The binder covers a surface of a bacterial quercetin dioxygenase-like cupin family protein where a short helix lies beside glycine-containing loops and stretches of strand. The site offers a mixture of charged side chains, nonpolar groups and exposed backbone. The binder is an antibody Fv, made of a VH and a VL chain.

Target sequence: MEDAMRSIFDNFVVISPEKQVVEESNDSSLYERLGREYDGFKGHELISAYEFGEDWATWEMHPKGDEVVILLSGKVHFRLQLESGEELLTLENSGDYIIVPKGVWHTAKVDAKAGMIFITPGEGTQHKPA

Starting design: VH: QVQLVQSGAEVKKPGASVKVSCKAFGYTFTNYYIHWVRQAPGQGLEWVGWIDPDDGETNYAQKFQGRVTMTRDTSISTAYMELSRLRSDDTAVYYCARADTVANFLDIWGQGTMVTVSS VL: DIQMTQSPSSVSASVGDRVTIACRASESIINFLNWYQQRPGKAPQLLIYAADILYSGVPSRFSGSGSGTDFTLTINSLQPEDFATYYCQQYLSEPWTFGGGTKLEIK

Predicted structure:
Amino acid sequence: MEDAMRSIFDNFVVISPEKQVVEESNDSSLYERLGREYDGFKGHELISAYEFGEDWATWEMHPKGDEVVILLSGKVHFRLQLESGEELLTLENSGDYIIVPKGVWHTAKVDAKAGMIFITPGEGTQHKPA
Amino acid sequence: QVQLVQSGAEVKKPGASVKVSCKAFGYTFTNYYIHWVRQAPGQGLEWVGWIDPDDGETNYAQKFQGRVTMTRDTSISTAYMELSRLRSDDTAVYYCARADTVANFLDIWGQGTMVTVSS
Amino acid sequence: DIQMTQSPSSVSASVGDRVTIACRASESIINFLNWYQQRPGKAPQLLIYAADILYSGVPSRFSGSGSGTDFTLTINSLQPEDFATYYCQQYLSEPWTFGGGTKLEIK
């Protein structure tokens, strides 16, 4: 039985409001499934991972909860638009992390190709051009 | 069966107001945004705005700001769009549509409500 | 506001033809583009989202491509039920905006 050896880059993890865990394949239909099969993704969390070789083309904002971003490799600079002003946070060592507060617009400048884990309350996420 | 059912056609005079209803069936009404899109006869689609039925938050296209009001009644799973100070160029079919909250597409559309503004 | 321009505004084609519809954004929308089909007298229906992802239940003869500012909807082997108007729509930035539509008429 070989089901214990999975990559977070290939299989994402959904955590329900009841703390149940469901694995979801990272394929082109993923985000359609998240909206359809989880009742609008209300109160759910997505654990995902991506690699980035370039600066993000968009700002993102999560209106329904905080996001945790954990660096696995590479180097990135996050820009957060806080009420107190813009904050620049550098992730450069494996295990470095940030918390993006609910409602805060953020984007990333990629200094070295980076792998990151995201713990995201995906419900209602918005974008705007960077 | 997931669907949105809209109120019937309306005929109005310039300067009046119209309120269109959109009742949701087969899904949790408060978990998905409702968008409103209109289409003048023989013309394309024009986005009016959205409402989050959970908390009543709205966002309107600037063209409609000050004339449109979107509301909802969660006890009957119904969204409303009211357009005031009607003009002849507001003649259109008005659609409500459910937005997927993760992928940001409009997957379920109401049947449309024809609003005719004529003197 | 991001303007969406579709071409052609109409096209006549025969059953079995390949049809291509273009959509151009006034500034980059990356891949934040949806395609809708509207049959006469009906509400629009989603075909493609995120520029090139086929919505569940849509026939595989439909495909989308493009990124940035230039996008294409392709219908391979046109069927009688494909007689409709097609709209692109950007969702990167509010207000969400639609292309002017392309009316597909069967010869």

The interfaces are modelled and the effects on binding are computed from them, not measured. Numbering is sequential along each chain rather than by an antibody scheme, and residues without a VH or VL label belong to the target. Each mutant is compared with the baseline, the best design so far.

## VH Asn104→Val

In the starting design, VH Asn104 of CDR-H3 only grazes Thr125. Valine is predicted to be tolerated, without gain, so the baseline stands. The new contact is just as slight, which probably leaves little to distinguish an amide from a hydrocarbon.

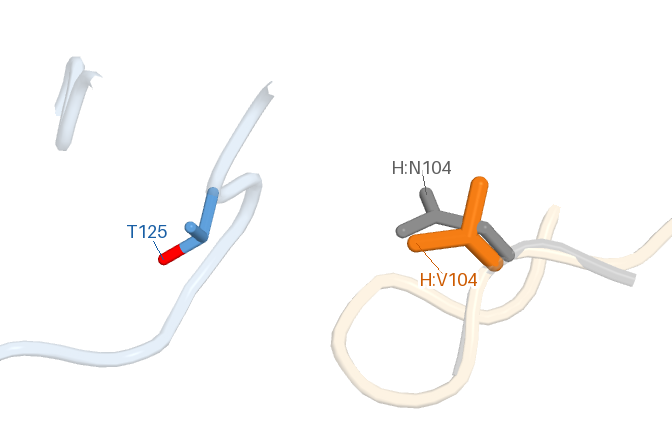
VH Asn104→Val beside Thr125, with the old side chain gray, the new one orange and the target's residues blue. These views use one predicted model apiece and draw its polar contacts as dashes; some don't hold up in repeat predictions, and the text doesn't count them.

## VH Asn104→Ser

Serine puts a smaller polar group at the same glancing contact with Thr125. Predicted binding is about the same, and asparagine stays. Serine also just reaches Thr125, suggesting that recognition depends little on this side chain.

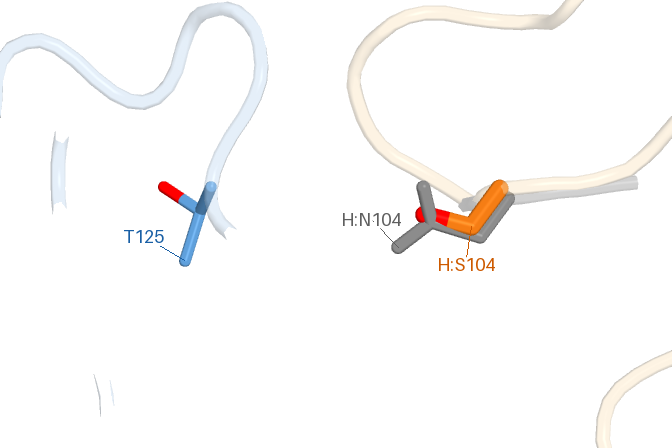
VH Asn104→Ser beside Thr125.

## VL Tyr55→Asn

VL Tyr55, in CDR-L2, rests against Glu32 of the target helix. Replacing it with asparagine is expected to hurt, and the substitution is dropped. Asparagine forms a hydrogen bond to Arg36, but the ring's packing disappears, as does the bond from the VL Ser56 backbone to Glu32. The new bond apparently cannot repay those losses.

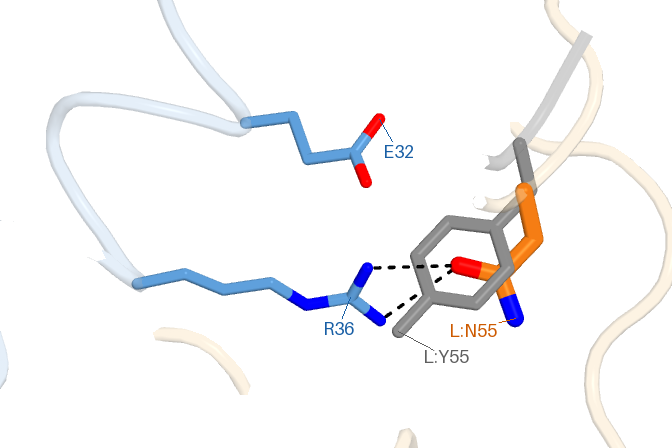
VL Tyr55→Asn with Glu32 and Arg36.

## VL Tyr49→His

The framework residue VL Tyr49 lies against Glu32 and hydrogen-bonds to it. With histidine, the predicted effect is neutral and the baseline is unchanged. The smaller ring keeps a hydrogen bond but loses the packing, so that packing seems dispensable.

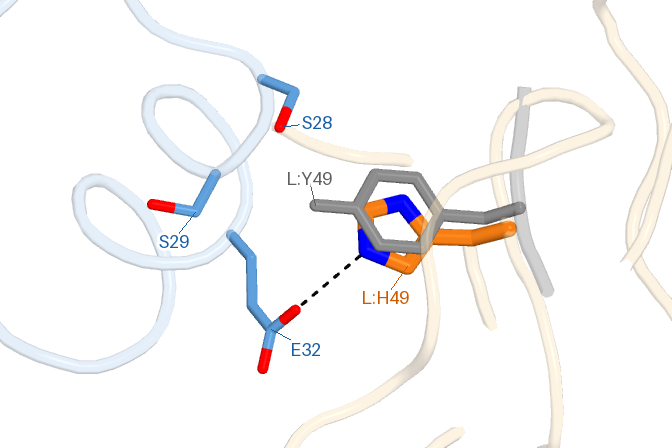
VL Tyr49→His with Ser28, Ser29 and Glu32.

## VL Glu94→Leu

Leucine replaces VL Glu94, a CDR-L3 residue with no lasting target contact. Predicted binding hardly moves, and glutamate is retained. Leucine does not engage the target either, which probably explains why removing the charge matters so little.

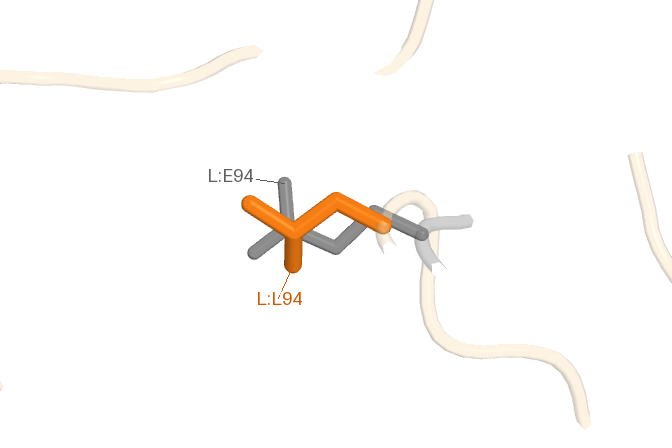
VL Glu94→Leu, with no target residue near enough to draw.

## VH Val102→Phe

VH Val102 of CDR-H3 sits in a nonpolar patch formed by Tyr31, Leu34, Gly35 and Phe41. Phenylalanine is predicted to be tolerated but no better, and is not adopted.

The ring reaches Gly122 and gives up Gly35. Next door, VH Thr101 gains packing against Gly40 and Glu123 but loses its backbone hydrogen bond with Gly124, while VH Ala103 leaves Tyr31. Gains and losses appear to cancel.

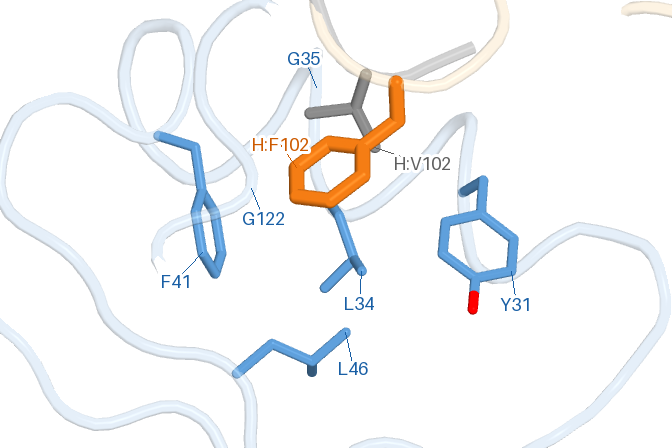
VH Val102→Phe among Tyr31, Leu34, Gly35, Phe41, Leu46 and Gly122.

## VL Tyr55→Arg

Arginine takes the place of the VL Tyr55 ring that leans on Glu32. The predicted effect is negligible, so tyrosine remains. Despite its complementary charge, arginine merely brushes Glu32. Unlike asparagine, however, it leaves the VL Ser56 hydrogen bond intact, which may account for the difference.

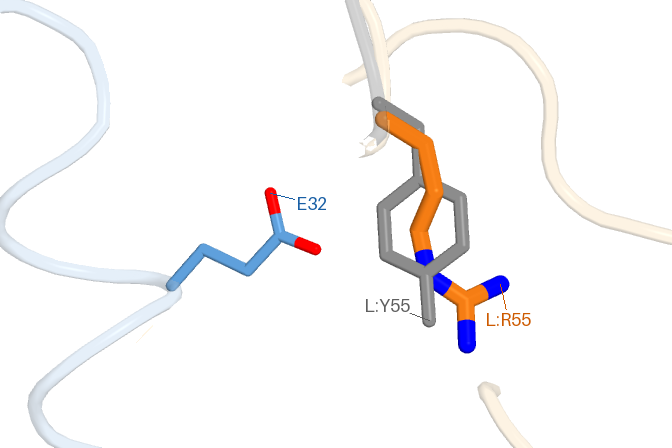
VL Tyr55→Arg beside Glu32.

## VH Val102→Met

This mutant lengthens the side chain with which VH Val102 meets Tyr31, Leu34, Gly35 and Phe41. Predicted binding is stronger, and VH Met102 enters the baseline.

Methionine preserves all those contacts and adds Gly122. VH Thr101 settles against Gly40 and Glu123 without losing its bond to Gly124. A flexible, unbranched chain can probably fill this patch with less disturbance than a rigid phenyl ring.

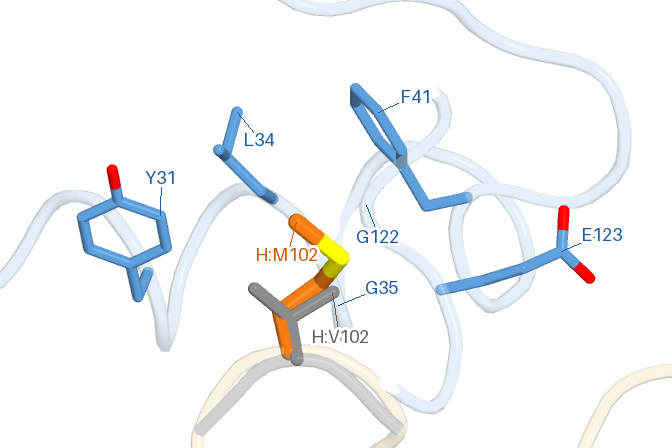
VH Val102→Met among Tyr31, Leu34, Gly35, Phe41, Gly122 and Glu123.

## VH Phe105→Lys

VH Phe105, in CDR-H3, lies against Glu32. Lysine here is predicted to be severely damaging and is rejected.

It still touches Glu32 but forms no salt bridge. VH Thr101 loses its packing against Gly40 and Glu123 and its backbone bond with Gly124, although VH Asp55 gains a salt bridge to Lys64. A charge in place of the nonpolar ring may unsettle the loop.

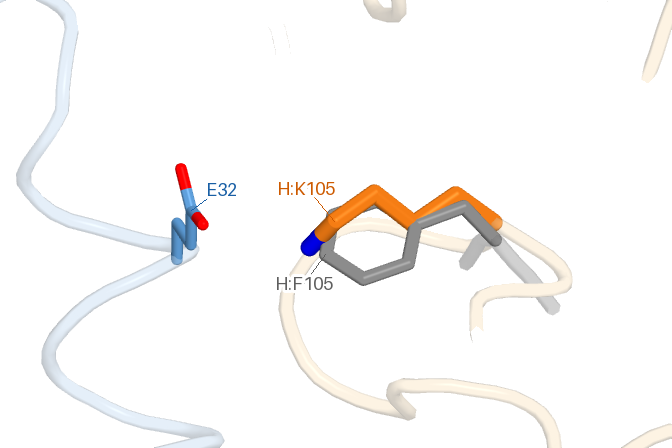
VH Phe105→Lys beside Glu32.

## VH Asp55→Trp and VH Phe105→His

VH Asp55 of CDR-H2 is in marginal contact with Lys64, while VH Phe105 rests on Glu32. Changing them to tryptophan and histidine, respectively, has a negative predicted effect, and neither is kept. Neither new side chain holds a steady target contact. The cost could come from removing an acid near Lys64, from making VH position 105 more polar, or from both.

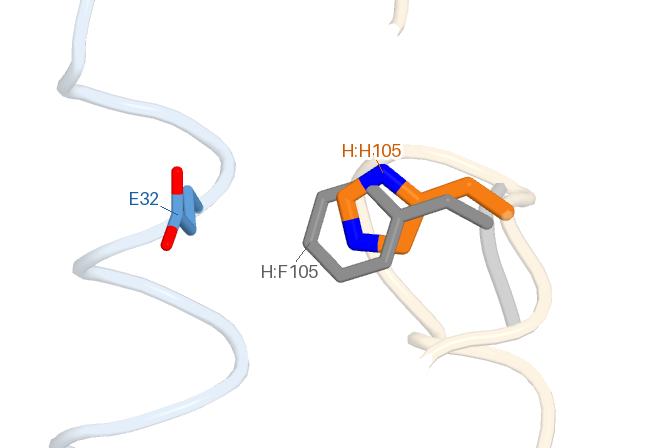
VH Phe105→His beside Glu32.

## VH Thr30→Ser and VH Ala103→Tyr

VH Thr30 of CDR-H1 skims Lys42, and VH Ala103 sets its methyl group against Tyr31. With both substitutions, predicted binding is much weaker, so the baseline holds.

Serine makes no lasting contact, while the new tyrosine still meets Tyr31. VH Asn104 gains a bond to the Thr125 backbone, but packing is lost between VH Met102 and Gly35, VH Phe105 and Glu32, and VL Ile53 and Ser28. Crowding by the tyrosine is plausible, though the pair does not isolate it.

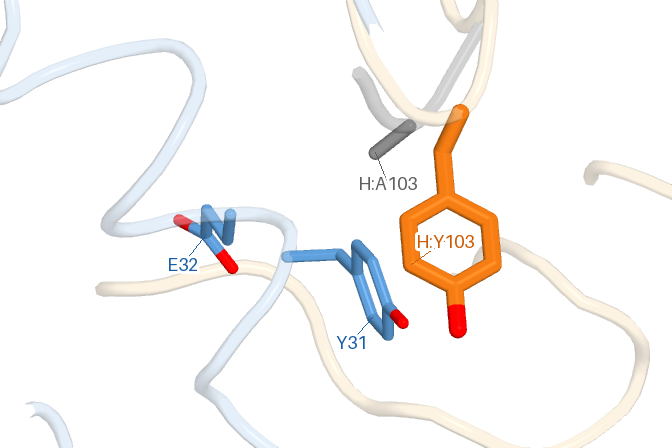
VH Ala103→Tyr with Tyr31 and Glu32.

## VH Tyr32→His and VH Thr101→Ile

VH Tyr32 of CDR-H1 hydrogen-bonds to the backbone of Gly35 and Gly40 and lies against Asp39 and Gly40. VH Thr101 bonds to the backbone of Gly40 and Gly124 and touches Gly40 and Glu123. The double substitution is expected to hurt and is discarded.

Histidine keeps the packing but bonds to Asp39 instead, and isoleucine contacts Glu123 and Gly124 without hydrogen bonds. Losing the bonds to the target backbone probably outweighs a new salt bridge from VH Asp55 to Lys64, but each substitution's share is unknown.

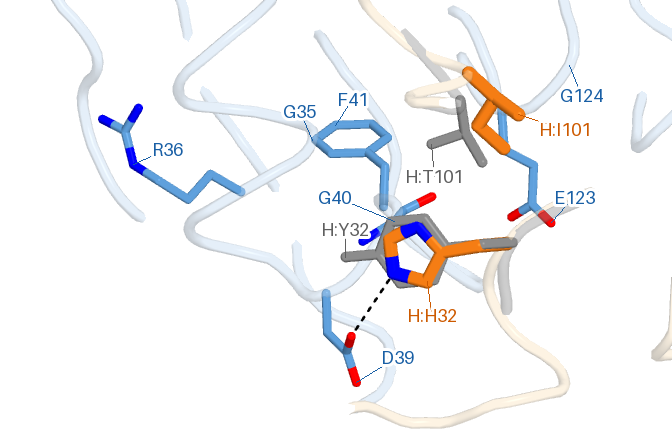
VH Tyr32→His and VH Thr101→Ile with Gly35, Arg36, Asp39, Gly40, Phe41, Glu123 and Gly124.

## VH Ala103→Leu

Here VH Ala103, which touches Tyr31, is enlarged on its own. The predicted effect is negative, and alanine stays.

Leucine reaches both Tyr31 and Glu32, VH Asp54 gains a salt bridge to Lys64, and VH Asn104 bonds to the Thr125 backbone. Yet packing is lost between VH Asn31 and Asp39, VH Thr101 and Glu123, and VH Met102 and Gly35. As the tyrosine mutant also suggests, bulk here seems to displace neighboring contacts.

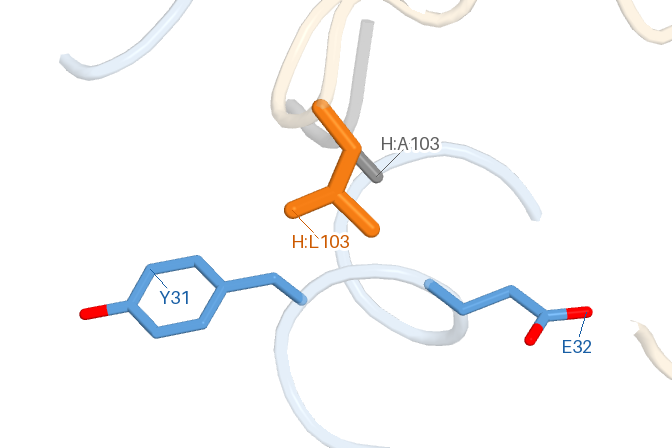
VH Ala103→Leu with Tyr31 and Glu32.

## VH Asp100→Asn and VL Ser93→Asp

VH Asp100 of CDR-H3 lightly touches Tyr31, Glu32, Gly35 and Arg36. In the current baseline, VL Ser93 of CDR-L3 has no stable contact. The pair of substitutions is predicted to be advantageous, and both join VH Met102.

Asparagine bonds to the Glu32 backbone and fits against Gly35, while the new aspartate meets Pro129. VH Thr101 loses its packing against Gly40 and Glu123. An amide can donate a hydrogen bond to backbone, as a carboxylate cannot, and avoids repelling Glu32. That is a likely explanation, although either substitution could be responsible.

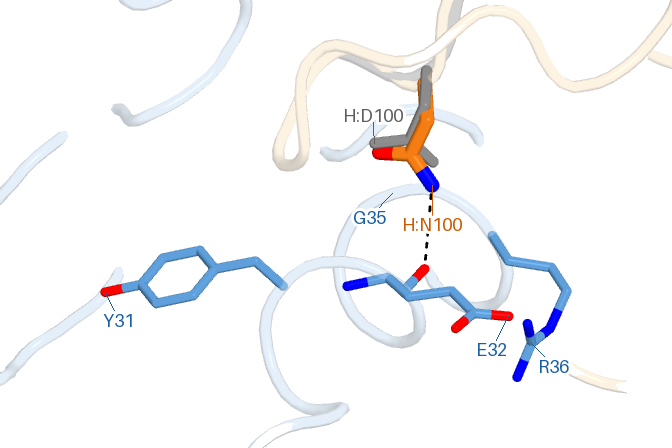
VH Asp100→Asn with Tyr31, Glu32, Gly35 and Arg36.

## VH Ile34→Met

VH Ile34 belongs to CDR-H1 but makes no sustained target contact. Methionine leaves predicted binding essentially unchanged and is not carried forward. It also stays out of the interface, and a salt bridge appearing between VH Asp55 and Lys64 brings no evident benefit.

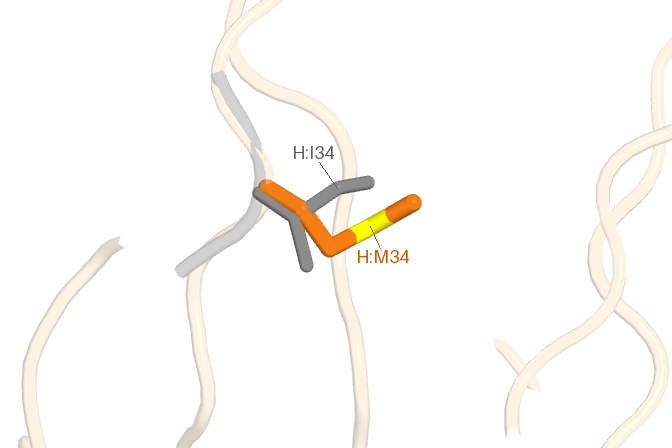
VH Ile34→Met, with no target residue close enough to show.

## VH Phe105→Ile

Isoleucine replaces the VH Phe105 ring that lies against Glu32. The substitution is expected to help, and it is kept.

Isoleucine itself scarcely reaches Glu32. Elsewhere, Lys64 gains packing from VH Tyr33 and a salt bridge from VH Asp55. VH Thr101 exchanges its earlier bonds to Gly40 and Gly124 for a different bond to the Gly124 backbone, and VL Tyr49 loses its bond to Glu32. The local contacts do not explain the gain; a smaller side chain that remains nonpolar may let the loops seat better.

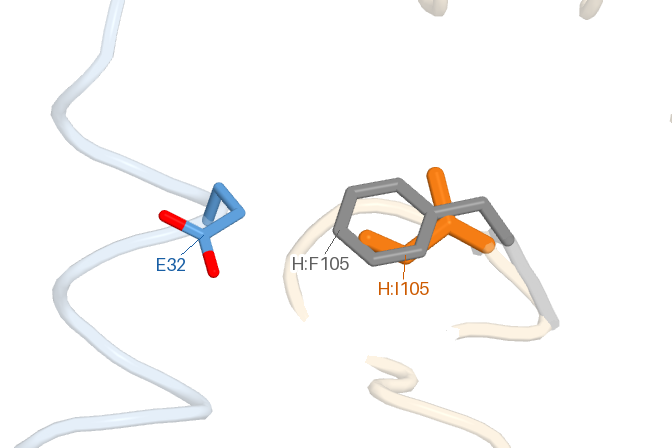
VH Phe105→Ile beside Glu32.

## The resulting interface

The best design overall carries VH Asp100→Asn, VH Val102→Met, VH Phe105→Ile and VL Ser93→Asp. Its predicted binding is far stronger than that of the starting design, and its interface is modelled with confidence.

Final design: VH: QVQLVQSGAEVKKPGASVKVSCKAFGYTFTNYYIHWVRQAPGQGLEWVGWIDPDDGETNYAQKFQGRVTMTRDTSISTAYMELSRLRSDDTAVYYCARANTMANILDIWGQGTMVTVSS VL: DIQMTQSPSSVSASVGDRVTIACRASESIINFLNWYQQRPGKAPQLLIYAADILYSGVPSRFSGSGSGTDFTLTINSLQPEDFATYYCQQYLDEPWTFGGGTKLEIK

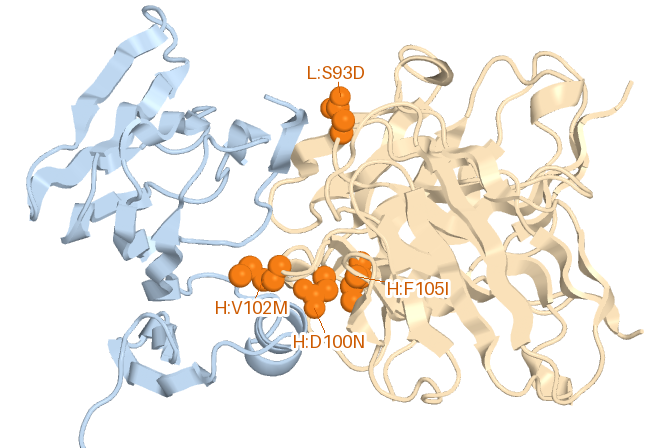
The whole final complex, with the target pale blue, the binder pale orange and the side chains that differ from the start as orange spheres.

The predictions favor an interface centered on CDR-H3. They call for a flexible nonpolar side chain at VH 102, spanning Tyr31, Leu34, Gly35, Phe41 and Gly122, with a small residue at VH 103 and an aliphatic one at VH 105. A neutral hydrogen-bond donor at VH 100 is also favored, at least alongside VL Asp93.

Around this center, the favored design keeps VH Tyr32 and VH Thr101 bonded to target backbone, and VH Thr28 and VH Asn31 bonded to Asp39. The CDR-H2 aspartates pair with Lys42 and Lys64, while VL tyrosines rest against Glu32. VH 34, VH 104 and VL 94 appear indifferent to the substitutions tried. The predictions argue against bulk at VH 103, lysine at VH 105, a short amide at VL 55, and giving up the backbone bonds of VH Tyr32 and VH Thr101 together. Simply placing a positive charge near Glu32 brings no predicted gain.